# A nanobody against an HTH cro/C1-type domain-containing protein

The target, an HTH cro/C1-type domain-containing protein: MNNFTEVLDTITRLIDSKKVSNYRIQKDTGVSYGAISELRNGKRKIKNLTLDTAEKLYNYQKQIDKENE

The starting nanobody (VHH): EVQLVESGGGVVQPGGSLRLSCAASGFTFSKYTMYWYRQAAGIERELIAYIFSSGSTFYVDSVKGRFTISRDNSENTMYLQMNSLRAEDTGLYYCARLQDTDTTLAGIVDANYHWGQGTLVTVSS

Predicted structure:
Amino acid sequence: MNNFTEVLDTITRLIDSKKVSNYRIQKDTGVSYGAISELRNGKRKIKNLTLDTAEKLYNYQKQIDKENE
Amino acid sequence: EVQLVESGGGVVQPGGSLRLSCAASGFTFSKYTMYWYRQAAGIERELIAYIFSSGSTFYVDSVKGRFTISRDNSENTMYLQMNSLRAEDTGLYYCARLQDTDTTLAGIVDANYHWGQGTLVTVSS
């Protein structure tokens, strides 16, 4: 198995969301607009993100989750 | 050079607790994801937990709820608090750091790591 199910699921929630624009994600995380666009249109898979990029997106979605509680 | 030194292993009874430490040097500890692996006799090392530079954590199912990974960036040290220990937790515990920071999520289990020497945990009655 994949030891990263929670990380993958969390980033998937961000990528599938219609509430946060690519620009807002770039501004808030530093992850490039192009990378986010490729994730959202399926050209790039979440599991192929570097750990640094994955960490940024994961933490961002976790912060959104905390703010919405 | 990257150095990782584990300590805190020992012999405990089932249900007992241990706290492992990993002292790090030779790199900017606060910037790296850190990992705990363990290895039982005759088995390959298995990943059990990791902690991002931000402090966010991940655990495999077999230790979730019993083990807590943490870090103290001012002391360049990572910890593993192990509670409710079971016989199957017996093994050599390693802290690790990836050699290459461009490793992907999919690549973690096949990656090259810097390893410590290991600290032995024995859970027996």

The binder's CDR2 lies against target N3, F4, V7, E55 and N59, while CDR3 runs along the target's stretch from K47 to L51. Numbering is sequential along each chain. All structures and all verdicts on binding here are computed, not measured.

Each variant is made from, and compared with, the best design so far, called the reference.

## S56W/T101R/D102K/L105I

Binder S56 hydrogen-bonds to target N59, T101 has no steady partner, D102 grazes target T50, and L105 rests on target V7, K47, L51 and A54. Does changing all four enhance binding?

Yes, predicted binding improves greatly, and this variant becomes the reference. W56 adds contacts with target Y58 and K62, R101 forms a salt bridge with target D52, and K102 stays peripheral. I105 trades target V7 and L51 for F4 and L8, keeping its backbone bonds to K47 and L49. Both packing and charge pairing may help, but the credit cannot be divided yet.

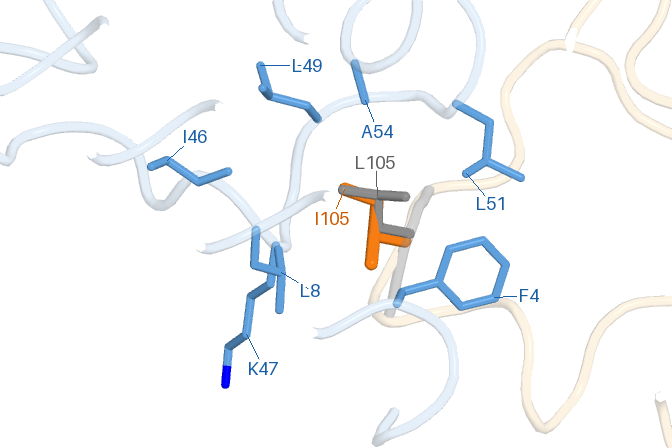
L105I among target F4, L8, K47 and A54, with the old side chain gray, the new one orange and target residues blue. Only one of the repeated predictions is pictured each time, with dashes for its possible hydrogen bonds; the text counts only contacts that most of the models share.

## F52Y

F52 in CDR2 lies against target V7, E55 and Y58. Would a tyrosine version bind better or worse?

Far worse, by prediction, and no reliable pose emerges. Perhaps this spot cannot accommodate the added hydroxyl.

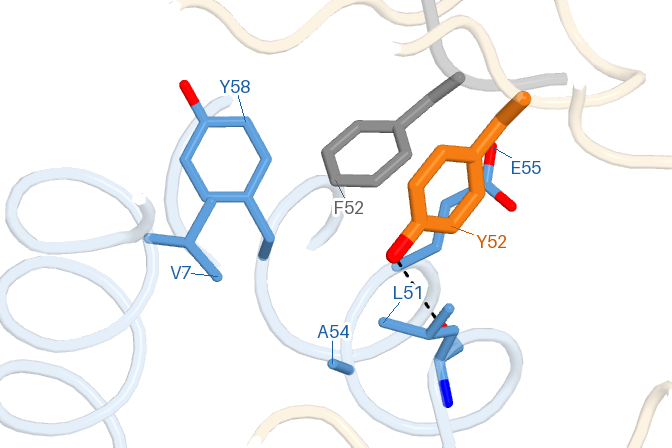
F52Y beside target V7, E55 and Y58.

## W56S

Binder W56 touches target Y58, N59 and K62. Say we restore serine: gain, loss or no real change?

A large predicted loss. Serine retains only the contact with target Y58, suggesting that this particular reference depends on the broad tryptophan ring.

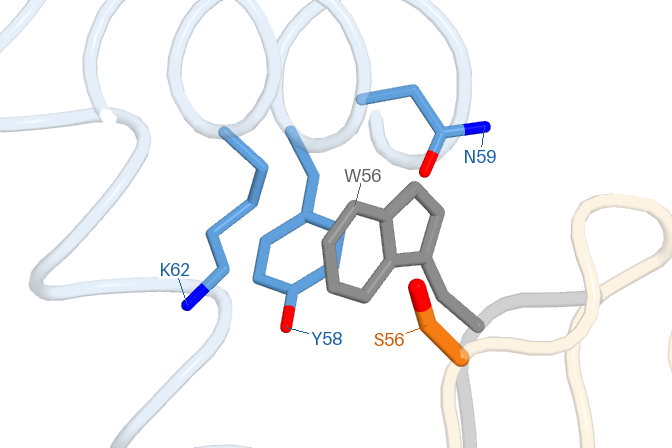
W56S beside target Y58, N59 and K62.

## F52R/R101Y

Binder F52 covers target V7, E55 and Y58, and R101 pairs with target D52. Does this double mutation enhance binding?

No, modelled binding falls sharply. R52 forms salt bridges with target D52 and E55, but Y101 finds no steady partner, the pose shifts, and contacts with target N3 disappear. The new charge pairs apparently cannot make up for the disruption.

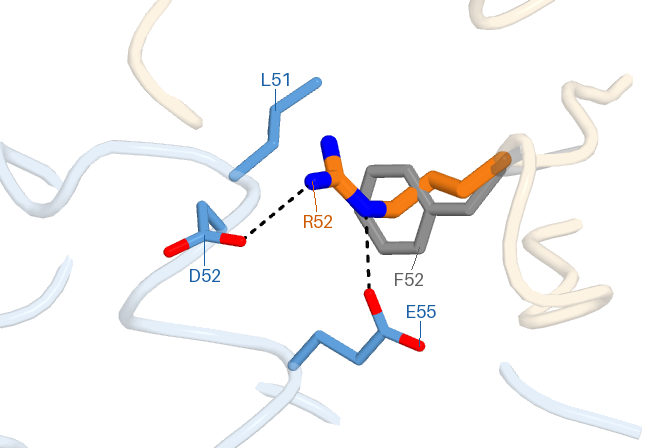
F52R near target L51, D52 and E55, with the old binder laid onto the new pose.

## V109L

V109 in CDR3 makes no lasting target contact. Should we expect better or worse binding with leucine?

Better, by prediction, so V109L joins the reference. The longer side chain reaches target F4, as does framework L47, while binder T33 and F52 meet target L51. This nonpolar packing may outweigh two lost contacts, from W56 to target N59 and from F58 to target N3.

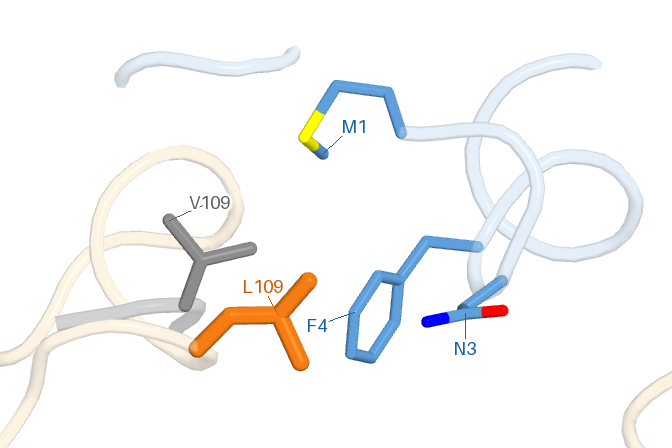
V109L near target M1, N3 and F4.

## Y35W/T57A

Y35 in CDR1 only brushes target L51, and T57 in CDR2 has no steady partner. If we replace both, is it a gain or a loss?

A predicted gain, and both mutations are carried forward. W35 lies against target F4 and L51, while A57 stays unengaged. The larger ring is the likelier cause, though it is not tested alone.

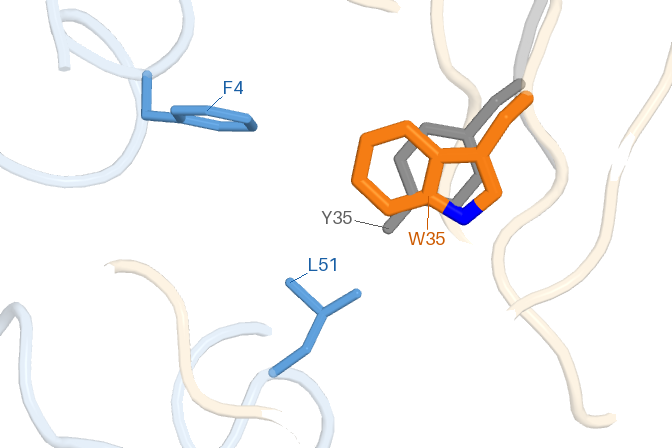
Y35W beside target F4 and L51.

## S54T/R101H/T103Q/T104W

Binder S54 bonds to target E55 and N59, R101 to target D52, and T103 to the backbone of target L51. T104 rests on target N48 and L49. Do these four mutations enhance binding?

No, they greatly reduce predicted binding. T54 keeps the bond to target N59, H101 takes over the L51 backbone bond, and Q103 disengages. W104 reaches target F4, V7, L51 and A54, but binder I105 loses both backbone bonds. The rearranged loop probably fits less well.

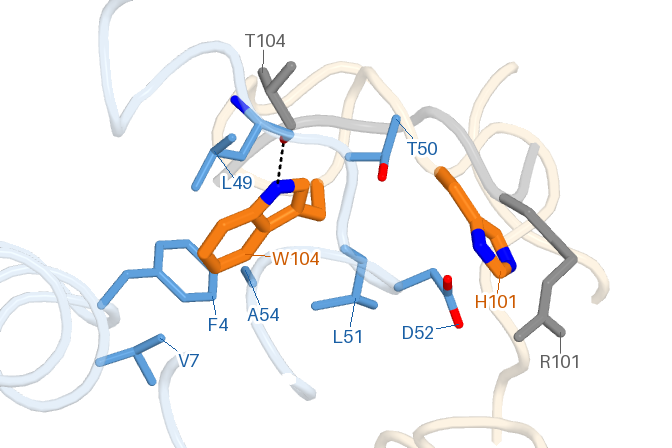
T104W and R101H near target F4, V7, L51 and D52, with the old binder laid onto the new pose.

## W56S/R101S/I108V/L109P

Binder W56 touches target Y58 and K62, R101 pairs with target D52, and I108 and L109 share target F4. Is binding better or worse with four smaller residues?

Neither: it is predicted to be about the same, and the reference stays. V108 holds target F4 and L51, while the other three make little or no contact. So this variant manages without W56 or the salt bridge, possibly because W35 now supports the interface.

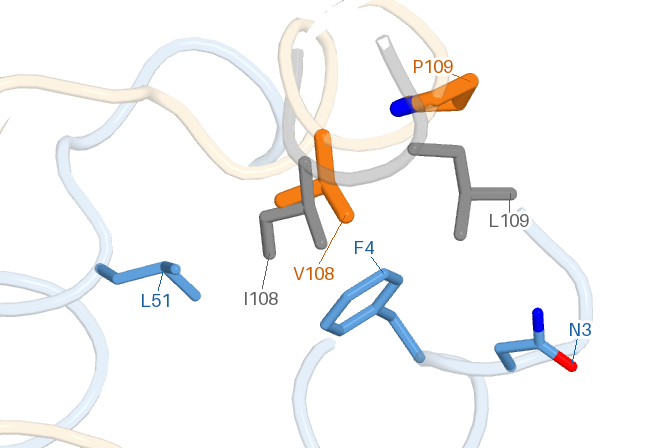
I108V and L109P near target N3, F4 and L51.

## L109I

Binder L109 leans on target F4. Say we swap in its isomer, isoleucine: gain, loss or no real change?

No real change is predicted, and leucine stays. I109 has no steady contact, so this touch on target F4 seems dispensable in the present reference.

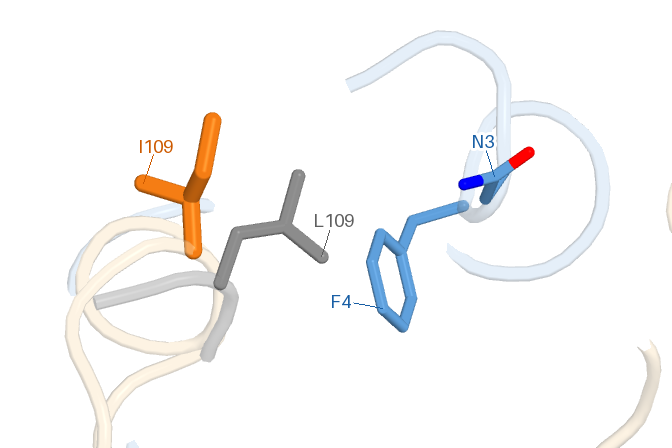
L109I near target N3 and F4.

## I105R

I105 in CDR3 nestles among target M1, F4, L8, K47 and A54. Does arginine enhance binding?

No, predicted binding is far worse, with no trustworthy pose. A long, charged side chain probably suits this largely nonpolar pocket poorly.

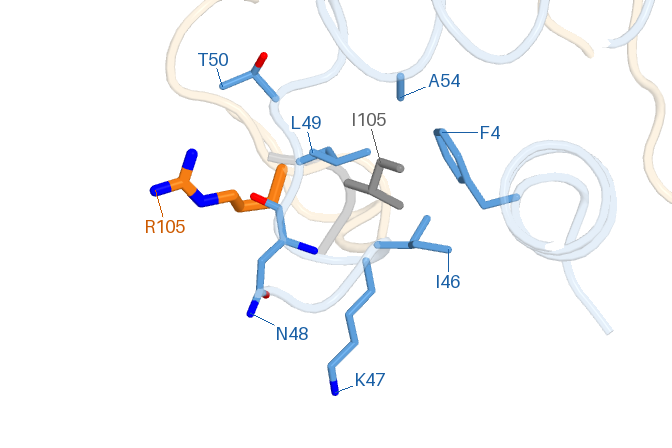
I105R near target F4, K47, L49 and A54.

## W56A

Binder W56 lies over target Y58 and K62. Would an alanine version bind better or worse?

About the same, by prediction, so the reference stands. A56 scarcely reaches target Y58. The contacts do not explain why removing this ring is so costly before V109L and Y35W/T57A, though their added packing may compensate.

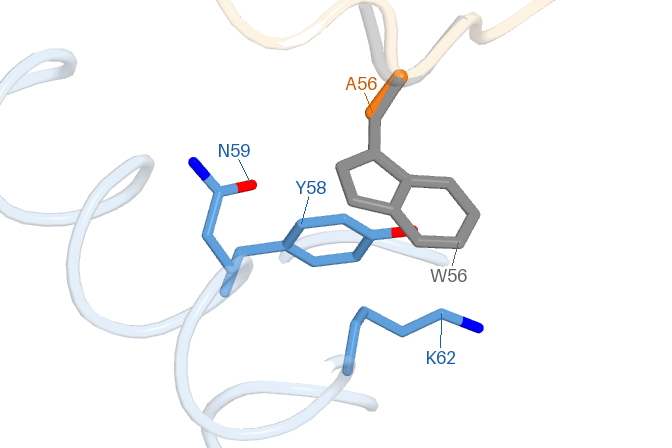
W56A beside target Y58, N59 and K62.

## Y50F

Y50 in CDR2 touches target F4 and hydrogen-bonds to the backbone of target N3. Take away its hydroxyl: do we gain or lose?

Computed binding hardly moves, and tyrosine stays. F50 lacks the hydrogen bond but contacts target F4 and V7, suggesting that the ring is enough.

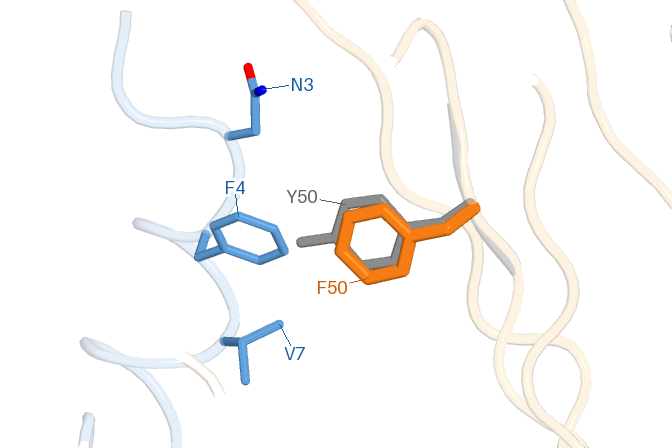
Y50F beside target N3, F4 and V7.

## L98Y/I105F

In CDR3, L98 grazes target L51, and I105 fills the pocket by target F4 and L8. Do two aromatic replacements enhance binding?

No, predicted binding drops steeply. Both rings find target contacts, but F105 loses the backbone bond to target L49, and binder T33 and F52 leave target L51. Extra bulk at either position may distort the fit.

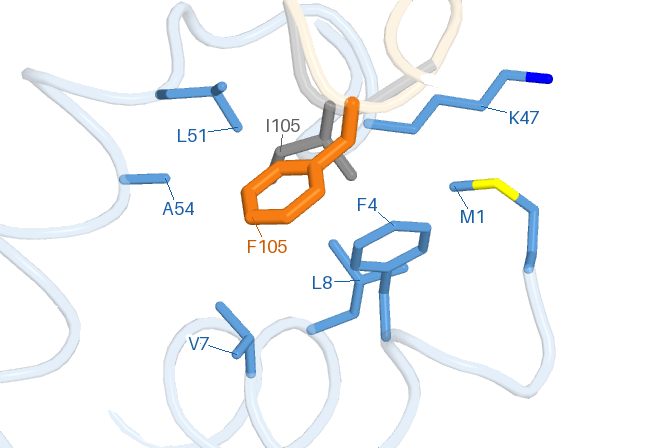
I105F among target F4, V7, L8, K47 and L51.

## L109V/D110T

Binder L109 touches target F4, while D110 has no steady partner. Does this variant bind better or worse?

Neither, by prediction, and the reference is unchanged. Neither new residue engages the target steadily, which suggests a tolerant part of CDR3.

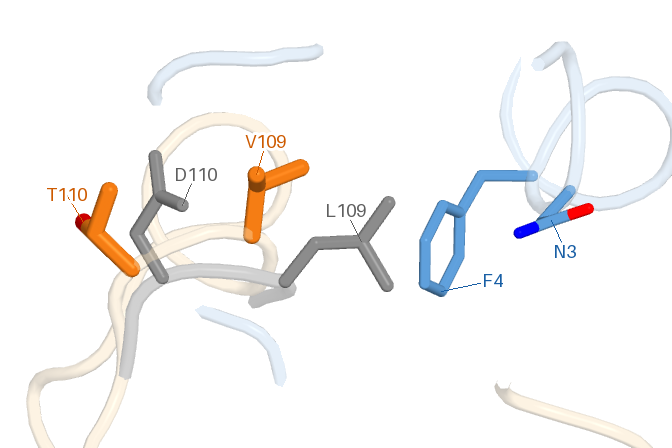
L109V and D110T near target N3 and F4.

## W35Y/R101S/I105L/L109A

Binder W35, I105 and L109 all touch target F4, and R101 pairs with target D52. Say we replace all four: gain, loss or no real change?

A large predicted loss. Y35 and S101 only skim the target, and A109 disengages. L105 keeps its backbone bonds but loses target M1 and L8, while binder F52 and I108 leave target L51. Thinner packing across the nonpolar patch is a plausible cause.

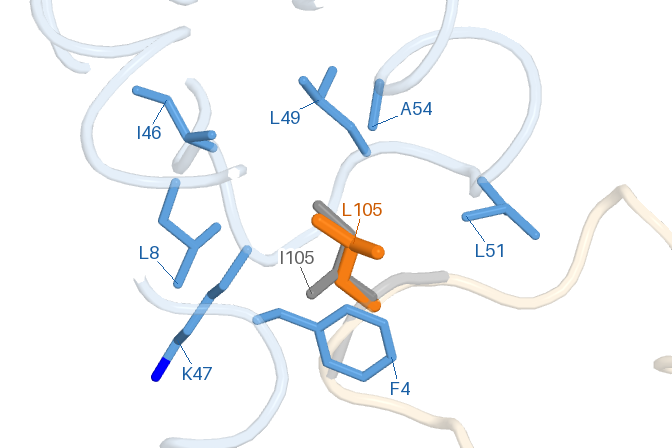
I105L among target F4, L8, K47 and A54.

## W56D

Binder W56 rests against target Y58 and K62. Does a negative charge here enhance binding?

No, modelled binding is essentially unaltered, and tryptophan stays. D56 touches target Y58 without pairing with K62, and binder S54 loses its bond to target N59. The position again looks permissive in this reference.

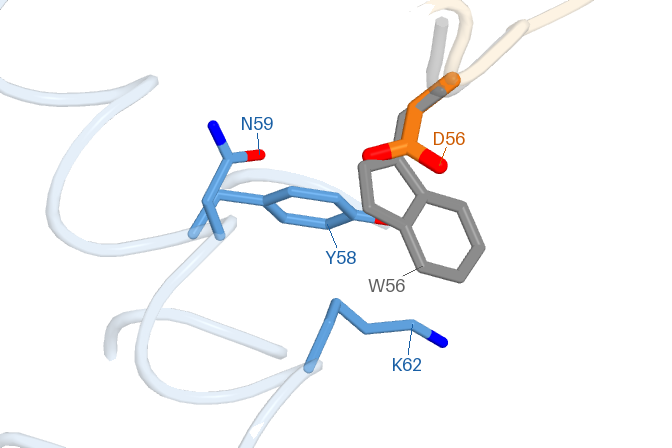
W56D beside target Y58, N59 and K62.

## Y50L

Binder Y50 engages target N3 and F4. Would leucine do better or worse?

Worse; predicted binding drops. L50 still touches target F4, but binder L47 loses target N3 and L109 loses target F4. Since phenylalanine is tolerated, the missing ring probably matters more than the missing hydrogen bond.

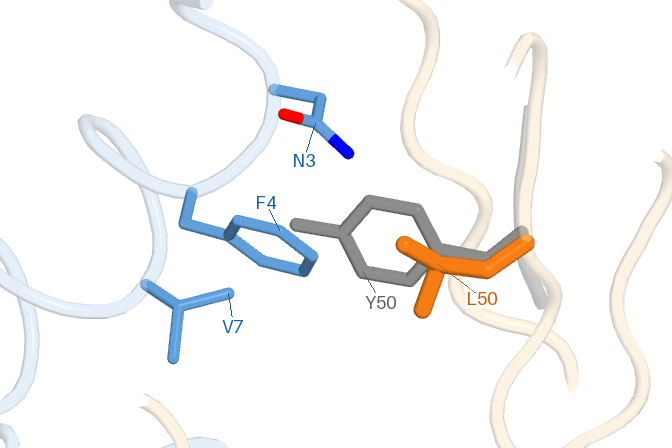
Y50L beside target N3, F4 and V7.

## R101H/T104L

Binder R101 pairs with target D52, and T104 sits on target N48 and L49. If we mutate both, is it a gain or a loss?

A large predicted loss, with no dependable pose. Both variants that enlarge T104 fare badly, but both also carry R101H, so the cause remains unresolved.

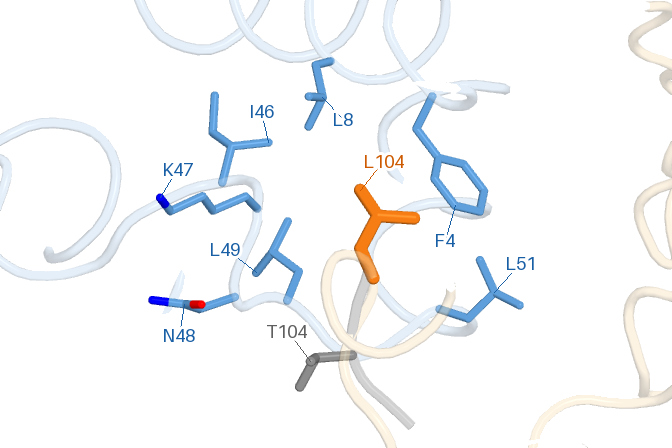
T104L near target K47, N48, L49 and L51.

## S53N/W56M/F58I/R101Y

Binder S53 bonds twice to target E55, W56 covers target Y58 and K62, F58 meets target E6, V7 and Y58, and R101 pairs with target D52. Does this combination enhance binding?

No, predicted binding is far weaker. M56 preserves its contacts, but N53 keeps only its backbone bond, I58 loses target E6, and Y101 disengages. Bonds from binder Y50 to target N3 and from I105 to target K47 also vanish. These losses may add up.

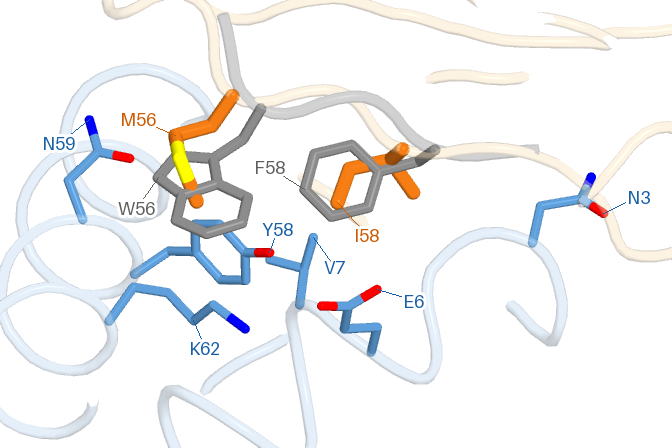
F58I and W56M near target E6, V7, Y58 and K62.

## The resulting design

The best design overall carries Y35W/S56W/T57A/T101R/D102K/L105I/V109L. It is predicted to bind far better than the start, through a confidently modelled interface.

Its sequence: EVQLVESGGGVVQPGGSLRLSCAASGFTFSKYTMWWYRQAAGIERELIAYIFSSGWAFYVDSVKGRFTISRDNSENTMYLQMNSLRAEDTGLYYCARLQDRKTTIAGILDANYHWGQGTLVTVSS

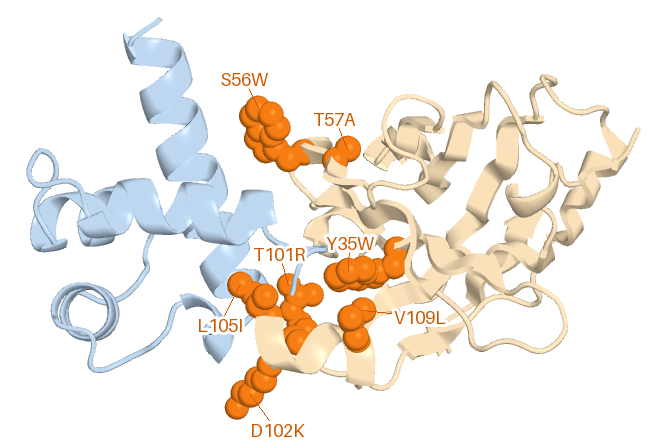
The final complex, with the target pale blue, the binder pale orange and side chains that differ from the start as orange spheres.

## What does this target want?

The predictions favor nonpolar cover over target F4 and L51, supplied by binder W35, an aromatic ring at 50, F52, and isoleucine or valine at 108. They favor isoleucine at 105, in a CDR3 whose residues 103, 105 and 106 bond to the backbone of target K47, L49 and L51. On the polar side, the best designs keep the small binder residues S53 and S54 against target E55.

Binder W56 matters greatly in one background, but once the other packing is in place, positions 56 and 109 tolerate several substitutions. R101 offers a salt bridge to target D52, although one variant does about as well without it.

The predictions argue against tyrosine at binder position 52, arginine at 105 and leucine at 50. Less directly, because these come in combinations, they also disfavor arginine at 52, histidine or tyrosine at 101, and added bulk at 98, 104 or 105, where new contacts can come at the expense of the loop's backbone bonds.